# Reading a nanobody interface on a Camelimonas META domain protein

The surface at stake here is a greasy patch with a charged rim. Exposed strands of the target offer phenylalanine, leucine, valine and proline side chains, and a neighboring loop continues the patch. Along the edge lie several arginines, an aspartate and a tyrosine from a short helix. A nanobody covers this patch with all three of its variable loops (CDRs) and part of its framework.

The target is a META domain-containing protein from Camelimonas, and the sequence shown may be only one domain of it. Every pose and every change in binding described here was computed by a model judging predicted interfaces; none was measured.

Target sequence: MEWMHVKTVRLALTAVTALAAASVLTTASADARQGRQQSQQQAAPQPKKIEKNFPLGKNWIAVSLNGKRYSGAERPSFVLDSQFRARGFGGCNTFSAVAFPLRDMGIAVGPLALTRRACDKGSQGAETAYLSALRYAQKWDIVNGQLVLKGPAGELRFDRTF

Starting nanobody: QVQLVESGGGLVQAGGSLRLSCAASGFTPRNEFMWWYRQAPGKEREWVAAIENRRGRTWYADSVKGRFTISRDNAKNTVYLQMNSLKPEDTAVYYCNVIIELSGGDVKEYWGQGTQVTVSA

Predicted structure:
């Protein structure tokens, strides 16, 4: 089951702070944190989980699916605009869908609509794999400037294109 | 076996209302998304509304905002689409859709059979 939010104990590097000094009242964070109790003072709160914002309006070109790199000029692509319309190139046809970024780095991609170009068998197979990984994506991340979409049908990595 | 069954369609005059239901069976309700789509004759299927089961957040296509309301009854595993102020342009077959993770980690997309809505001028 993949719809669950990822709970990370992130280190927010905000070593701030207002951390309970012994003479300072402790604070508690409500995020997936587990409070610690100290015998002489209240439990120190865990740092709040930091969540990234989905990069709306940015154009992405596929680099790999499950670690297998795309090559050539006809790579799949993806953009999600501020109206939550996803579109791009699947390798043979163009596609469109609605998609919604969710809390905890989640994503929900709706059913895809495709143009109806005839494709050779190799292009069709590659396109089907790309579109399945996109349609069933459940999580997103930005790692070293790359967009990563991840789900039970595979992991896509994209470079930003302008 | 997962099944989605739409109902509640019919013939209604412009300005009227209908409530569609999508009854789901064969899976445990979790944080899946459930989607309403529609397809008018000669047109591509288009998105209408979506609901996130776990948190109940909702989204609507611009063409239906303010007129349609999606909701869910988790105890009955049913999603509803309340359609008010209907227009002839809303005439279509309405479908619900869900993706479910099956045992073993596979995922599968399901569509219902559709229910016809006809809005007369």
């Amino acid at each position: 089951m993949e719809w669950m939010h990822v709970k990370t104990v992130r280190l927010a590097l905000t070593a701030v702070t207002a951390l309970a000094a012994a003479s300072v009242l402790t604070t508690a964070s409500a995020d997936a944190r587990q409070g610690r109790q100290q015998s002489q003072q209240q439990a120190a709160p865990q740092p709040k989980k930091i969540e990234k914002n989905f990069p709306l309006g940015k154009n992405w070109i596929a680099v790999s699916l499950n670690g297998k790199r795309y090559s050539g000029a006809e790579r799949p692509s993806f953009v999600l605009d501020s109206q939550f319309r996803a579109r791009g190139f699947g390798g043979c046809n163009t596609f469109s869908a609605v998609a919604f970024p969710l809390r905890d780095m989640g994503i929900a991609v709706g059913p895809l609509a495709l143009t109806r170009r005839a494709c050779d068998k190799g292009s069709q197979g590659a396109e089907t794999a790309y579109l399945s990984a996109l349609r069933y994506a459940q999580k997103w991340d930005i790692v070293n400037g790359q967009l990563v979409l991840k789900g039970p049908a595979g992991e896509l990595r994209f470079d930003r294109t302008f | 076996q997962v099944q989605l069954v739409e109902s509640g369609g019919g013939l209604v005059q412009a300005g009227g209302s209908l409530r569609l239901s999508c009854a789901a069976s064969g899976f445990t309700p979790r944080n899946e998304f459930m989607w309403w789509y529609r397809q008018a004759p000669g047109k591509e299927r288009e998105w209408v509304a979506a609901i996130e089961n776990r948190r109940g957040r909702t989204w609507y296509a611009d063409s239906v905002k303010g007129r349609f309301t999606i909701s869910r009854d988790n105890a009955k595993n049913t999603v509803y689409l309340q359609m008010n102020s209907l227009k002839p342009e809303d005439t279509a077959v309405y479908y619900c859709n869900v993706i479910i993770e099956l045992s073993g980690g596979d995922v599968k997309e399901y569509w219902g059979q559709g229910t016809q809505v006809t809005v007369s001028a």

Residues are numbered sequentially along each chain, not by an antibody scheme.

In the starting pose, the binder's Phe33 and Trp35 (CDR1) covered the target's Phe100 and Ala108, with Trp35 reaching on to Val98, Val109, Gly110 and Pro111. Trp47 and Trp59 added more aromatic surface around Phe100. In CDR2, Arg55 paired with the target's Asp104, though it also sat near the like-charged Arg103. In CDR3, Asn97 and Glu109 both engaged the target's Arg135, while Ile99 and Val107 lay against Tyr136.

Each mutant below was built on the running best and compared with it. Only a mutant that came out ahead replaced it.

## Val107→Pro and Glu109→Asp

This mutant made two substitutions in CDR3, and it was predicted to boost binding. Pro107 kept Val107's contacts with the target's Tyr136 and Pro152, and Asp109 kept the salt bridge to Arg135, as expected when the negative charge is preserved. The pose shifted, and the binder's Glu101 now touched Pro152. That extra contact may have helped, but the two substitutions can't be separated. Both were carried forward.

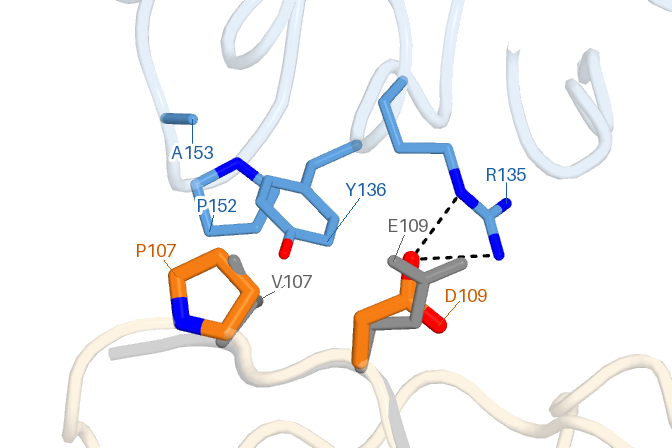
Val107→Pro and Glu109→Asp near the target's Arg135, Tyr136, Pro152 and Ala153, with the old side chains gray, the new ones orange, the target's residues blue, and the old binder laid onto the new pose. These views use one predicted model apiece and draw its polar contacts as dashes; the description keeps to bonds found in a majority of the models.

## Glu32→Asn

The next substitution replaced a charged CDR1 residue with a neutral one, and it came out ahead in the prediction. Neither Glu32 nor Asn32 held a steady contact with the target. The pose shifted a little, but the contacts don't explain the gain. Asn32 joined the running best.

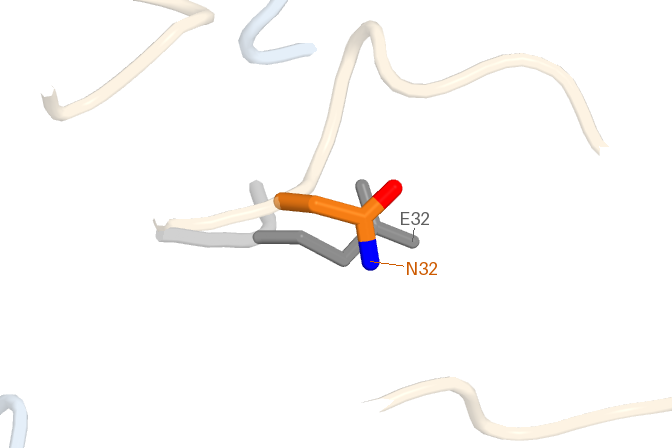
Glu32→Asn in CDR1, with the old binder laid onto the new pose and no target residue close enough to be drawn.

## Phe33→Tyr and Gly56→Ser

Here a CDR1 substitution was paired with one in CDR2. The predicted effect was strongly negative. Phe33 had covered the target's Phe100, Leu102 and Ala108; Tyr33 kept only Ala108. Position 56 had no steady contact before or after, while Arg55 lost its salt bridge with Asp104. Tyrosine's added polar hydroxyl probably suits this greasy patch poorly, though Ser56 may have contributed.

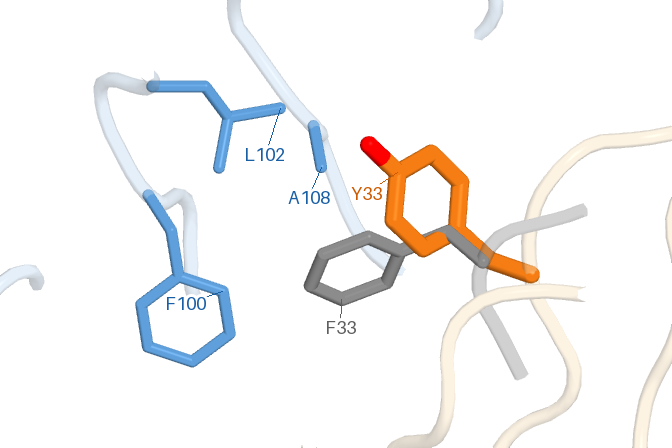
Phe33→Tyr beside the target's Phe100, Leu102 and Ala108.

## Asn31→Phe and Glu101→Ile

This mutant changed one residue in CDR1 and one in CDR3, and predicted binding stayed about level. Position 31 had no steady contact with either side chain. Ile101 still lay against the target's Pro152, and Asp109 picked up a hydrogen bond to Tyr136. A negative charge at position 101 therefore didn't appear essential, unless two opposing effects cancelled. The running best was unchanged.

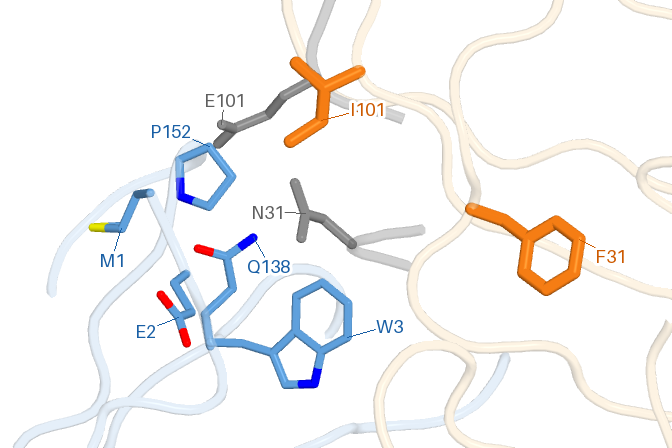
Asn31→Phe and Glu101→Ile, with the target's Met1, Glu2, Trp3, Gln138 and Pro152.

## Phe33→Met and Trp35→Gln

Both substitutions fell in the aromatic core of CDR1, and together they were predicted to diminish binding greatly. Met33 touched Val98, Phe100 and Gly110, but Gln35 kept only Val98 of the six target residues Trp35 had covered. The nanobody also settled into a different pose. Swapping a large aromatic for a polar side chain likely cost much of the greasy contact, although Met33 can't be cleared of blame.

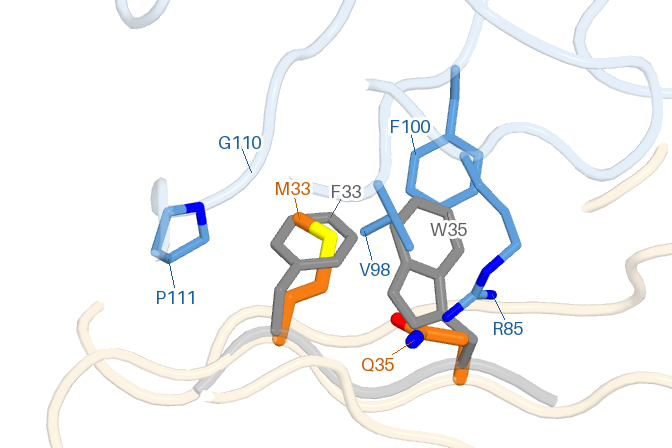
Phe33→Met and Trp35→Gln near the target's Arg85, Val98, Phe100, Gly110 and Pro111, with the old binder laid onto the new pose.

## Arg54→Leu and Asn97→Arg

One substitution was in CDR2, the other in CDR3. The mutant came out far behind in the prediction, and the model no longer placed the binder with confidence, so new contacts can't be read. In the running best, Arg54 had no steady contact, while Asn97 formed a hydrogen bond with the target's Arg135. Arginine at 97 would bring like charge toward Arg135, a plausible source of trouble.

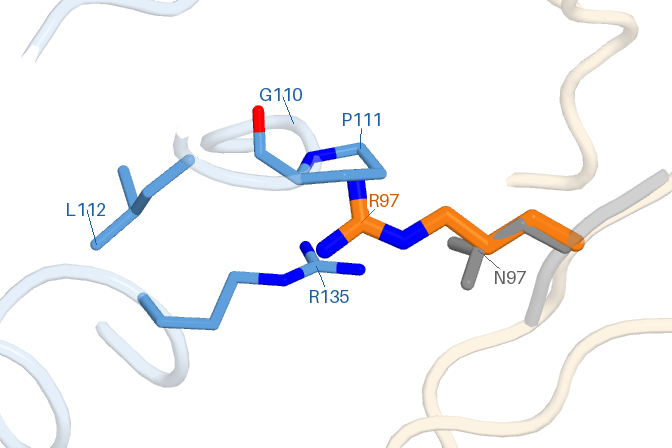
Asn97→Arg near the target's Gly110, Pro111, Leu112 and Arg135, with the variant laid onto the earlier design's pose.

## Asn31→Ser and Arg54→Gly

This mutant trimmed one side chain in CDR1 and another in CDR2, and its predicted effect was negative. Neither position touched the target steadily before or after. With the shifted pose, Asp109 gained a hydrogen bond to Tyr136, but Arg55 lost its salt bridge with Asp104. Losing that charge pairing may account for some of the drop; the two substitutions remain entangled.

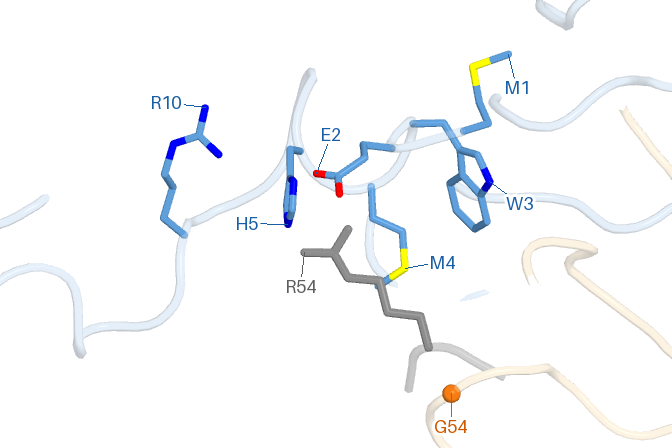
Arg54→Gly, with the target's Met1, Glu2, Trp3, Met4, His5 and Arg10 nearby.

## Asn31→His

Tried alone in CDR1, this substitution left predicted binding essentially unchanged. His31, like Asn31, made no steady contact with the target, and the pose moved only somewhat. A position that far from firm contact might well tolerate such a change. Asn31 stayed in the running best.

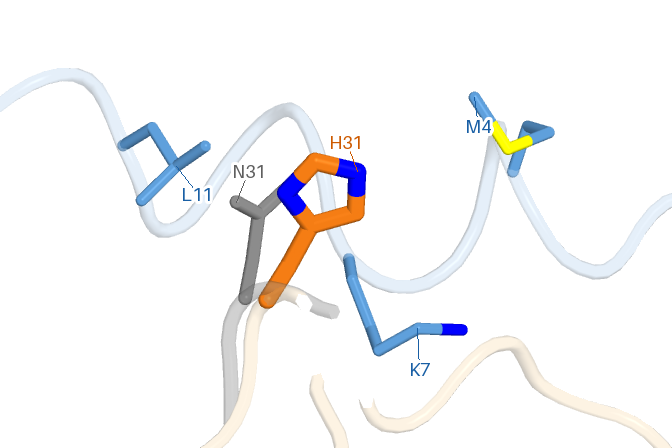
Asn31→His, with the target's Met4, Lys7 and Leu11, and the old binder laid onto the new pose.

## Glu101→Asp

This single CDR3 substitution kept the negative charge but shortened the side chain, and the prediction showed no real difference. Glu101 had rested against the target's Pro152; Asp101 only grazed it. The shorter reach probably explains the weaker contact, which seems to have mattered little to the whole.

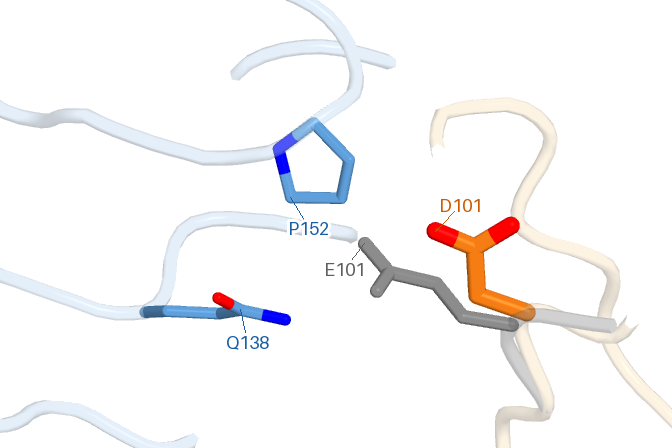
Glu101→Asp near the target's Gln138 and Pro152.

## Arg54→Trp and Asn97→Asp

Again CDR2 and CDR3 changed together, and the mutant was predicted to diminish binding severely. No confident placement emerged, so the fate of Asn97's hydrogen bond with Arg135 is unknown. Simple charge doesn't explain the result, since a negative Asp97 might have been expected to suit the target's arginine. The bulky Trp54 could equally be at fault.

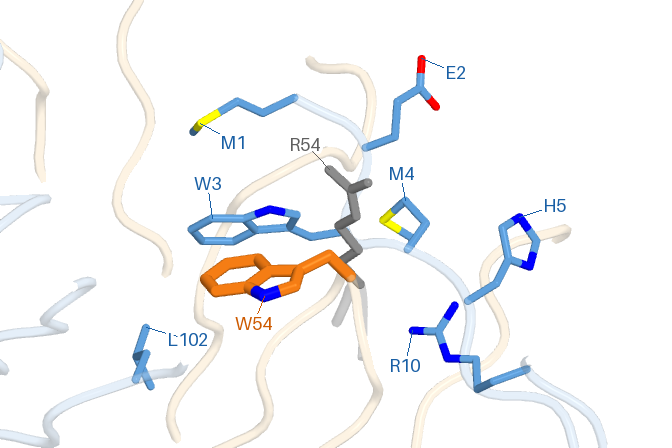
Arg54→Trp near the target's Met1, Glu2, Trp3, Met4, His5, Arg10 and Leu102, with the variant laid onto the earlier design's pose.

## Pro29→Phe and Asn31→His

Both substitutions were in CDR1, and the mutant came out far behind. Neither residue contacted the target steadily, but the pose shifted and Trp35 lost its contact with Pro111. Since Asn31→His had made no difference alone, suspicion falls on Phe29, whose bulk may have disturbed the loop.

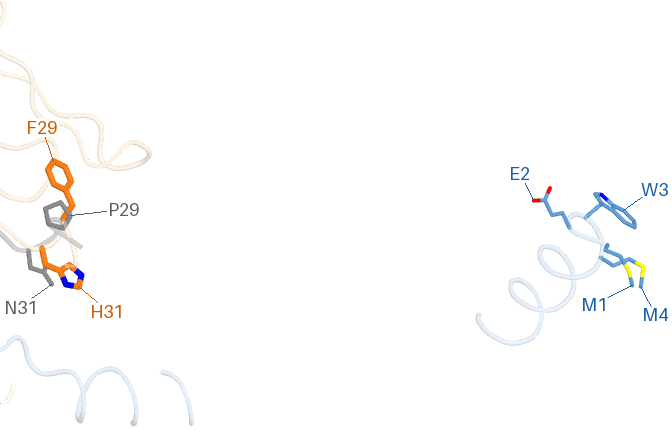
Pro29→Phe and Asn31→His, with the target's Met1, Glu2, Trp3 and Met4.

## Asn32→Ser and Asn97→Gly

This mutant paired a CDR1 substitution with one in CDR3, and the predicted effect was strongly negative. The model lost its confident pose. Asn32 had made no steady contact, whereas glycine at 97 has no side chain with which to replace Asn97's bond to the target's Arg135. That loss is the likelier reason, but not an isolated one.

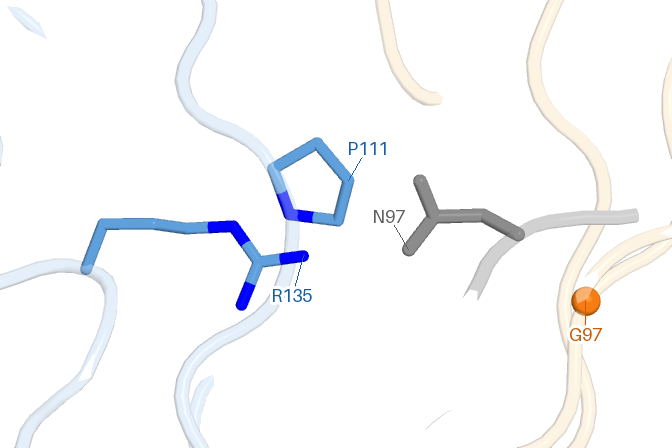
Asn97→Gly near the target's Pro111 and Arg135.

## Arg30→Ser and Asn53→Arg

With one substitution in CDR1 and one in CDR2, this mutant was predicted to weaken binding. Position 30 stayed clear of the target, and Arg53 did no more than brush Leu102. Meanwhile Trp35 lost Pro111 and Arg55 lost its salt bridge with Asp104. A charged side chain has little to gain from a greasy leucine, which may be why the new contact offered no compensation.

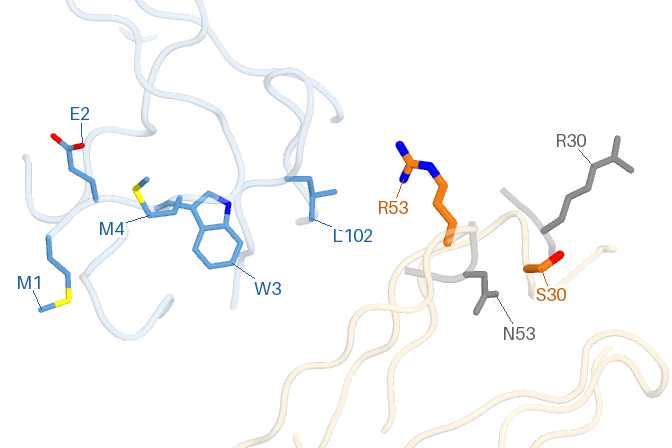
Arg30→Ser and Asn53→Arg, with the target's Met1, Glu2, Trp3, Met4 and Leu102.

## Asn97→Phe and Glu101→Ala

Two CDR3 substitutions came together here, and the mutant fell behind in the prediction. Phe97 lay against the target's Pro111 but gave up the hydrogen bond with Arg135, and Ala101 lost Pro152. Ala50 gained Phe100, Trp59 gained Phe84 and Asp109 gained a bond to Tyr136, yet Trp35 let go of Pro111. Added greasy contact apparently didn't make up for the lost polar one.

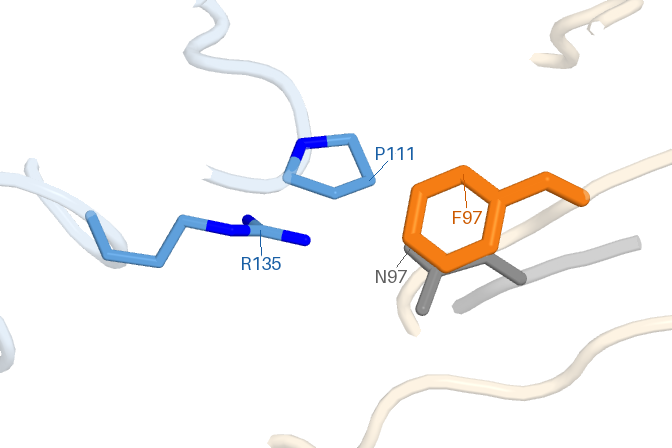
Asn97→Phe near the target's Pro111 and Arg135.

## Asn97→Gly and Pro107→Trp

This mutant changed both ends of the CDR3 contact region, and it was predicted to diminish binding by a wide margin. No confident pose remained. Gly97 could not supply the side-chain bond to Arg135, and Trp107 put far more bulk where Pro107 had rested on the target's Tyr136 and Pro152. Either could have done the damage.

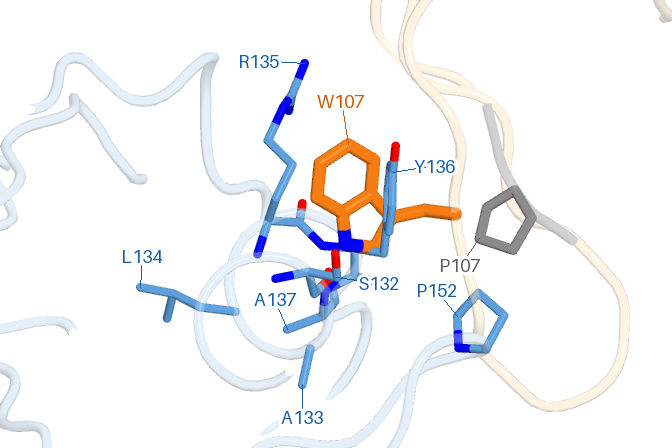
Pro107→Trp near the target's Ser132, Ala133, Leu134, Arg135, Tyr136, Ala137 and Pro152, with the variant laid onto the earlier design's pose.

## Pro29→Val and Ile99→Ala

One substitution sat in CDR1, the other in CDR3, and the predicted effect was positive. Val29 still made no steady contact. Ala99 kept the target's Tyr136 but dropped Arg135, while Pro107 gained Ala153 and Asp109 gained a hydrogen bond to Tyr136. The smaller Ala99 may have let CDR3 settle more closely, though Val29 could share the credit. Both entered the running best.

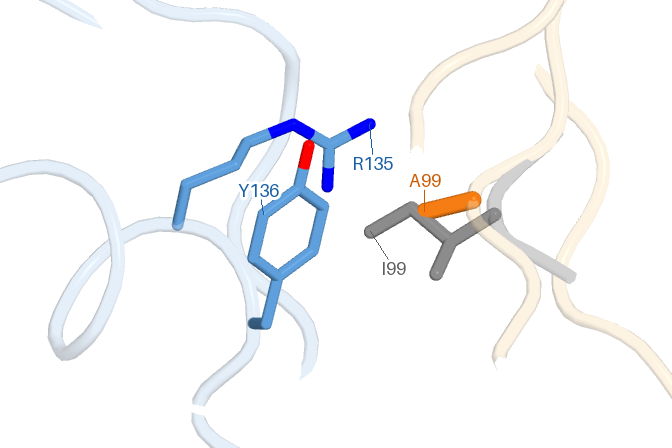
Ile99→Ala near the target's Arg135 and Tyr136.

## Trp35→Ile and Pro107→Trp

This mutant joined a CDR1 substitution to one in CDR3, and it came out far behind the running best. The confident pose disappeared. Ile35 is greasy but smaller than Trp35 and not aromatic, so it probably couldn't cover the same broad patch from Val98 to Pro111. Trp107 again brought bulk beside Tyr136, so the blame stays shared.

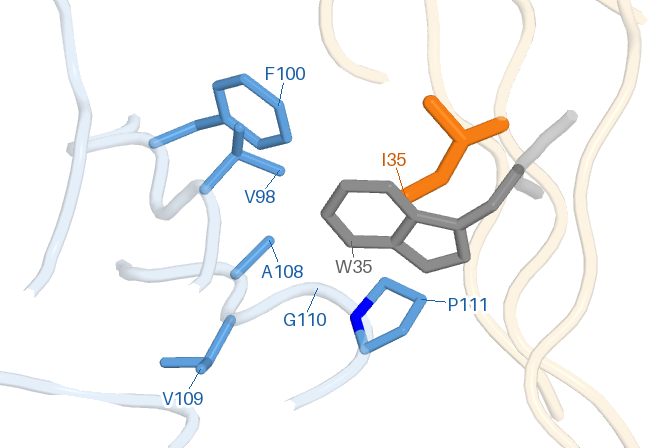
Trp35→Ile near the target's Val98, Phe100, Ala108, Val109, Gly110 and Pro111.

## The overall best

The best design carried Pro29→Val, Glu32→Asn, Ile99→Ala, Val107→Pro and Glu109→Asp, and was predicted to bind far better than the starting nanobody.

Final nanobody: QVQLVESGGGLVQAGGSLRLSCAASGFTVRNNFMWWYRQAPGKEREWVAAIENRRGRTWYADSVKGRFTISRDNAKNTVYLQMNSLKPEDTAVYYCNVAIELSGGDPKDYWGQGTQVTVSA

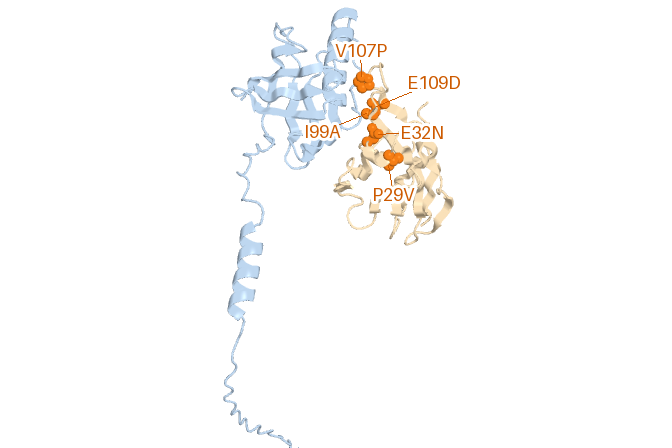
The whole final complex, with the target pale blue, the binder pale orange, and the side chains that differ from the start shown as orange spheres.

## What this target wants from a binder

The predictions favor a broad aromatic core over the target's Phe100 strand and the loop ending at Pro111. Phe33 and Trp35 carry much of it, with Trp47 and Trp59 alongside. Tyrosine or methionine at 33, and glutamine or isoleucine at 35, all appeared in mutants that fell far behind, though always with a second substitution.

At the Arg135 edge, the predictions favor asparagine at 97 and a negative charge at 109. Arginine, aspartate, glycine and phenylalanine at 97 all accompanied losses, but never alone. Near Tyr136 and Pro152, a compact CDR3 looks best: proline at 107 and alanine at 99 came with gains, while tryptophan at 107 twice accompanied large losses. Position 101 seems more forgiving, as aspartate alone changed little.

Residues without steady contact still matter. Asparagine at 32 helped on its own and histidine at 31 was neutral, but phenylalanine at 29 is best avoided.

Finally, no single contact settles the matter. Asp109's bond to Tyr136 appeared in mutants that gained, lost and stayed level, and the final pose lacks Arg55's salt bridge with Asp104 despite its better predicted binding. The safer course is to protect the aromatic core and Asn97, keep CDR3 compact, and treat other contacts as clues.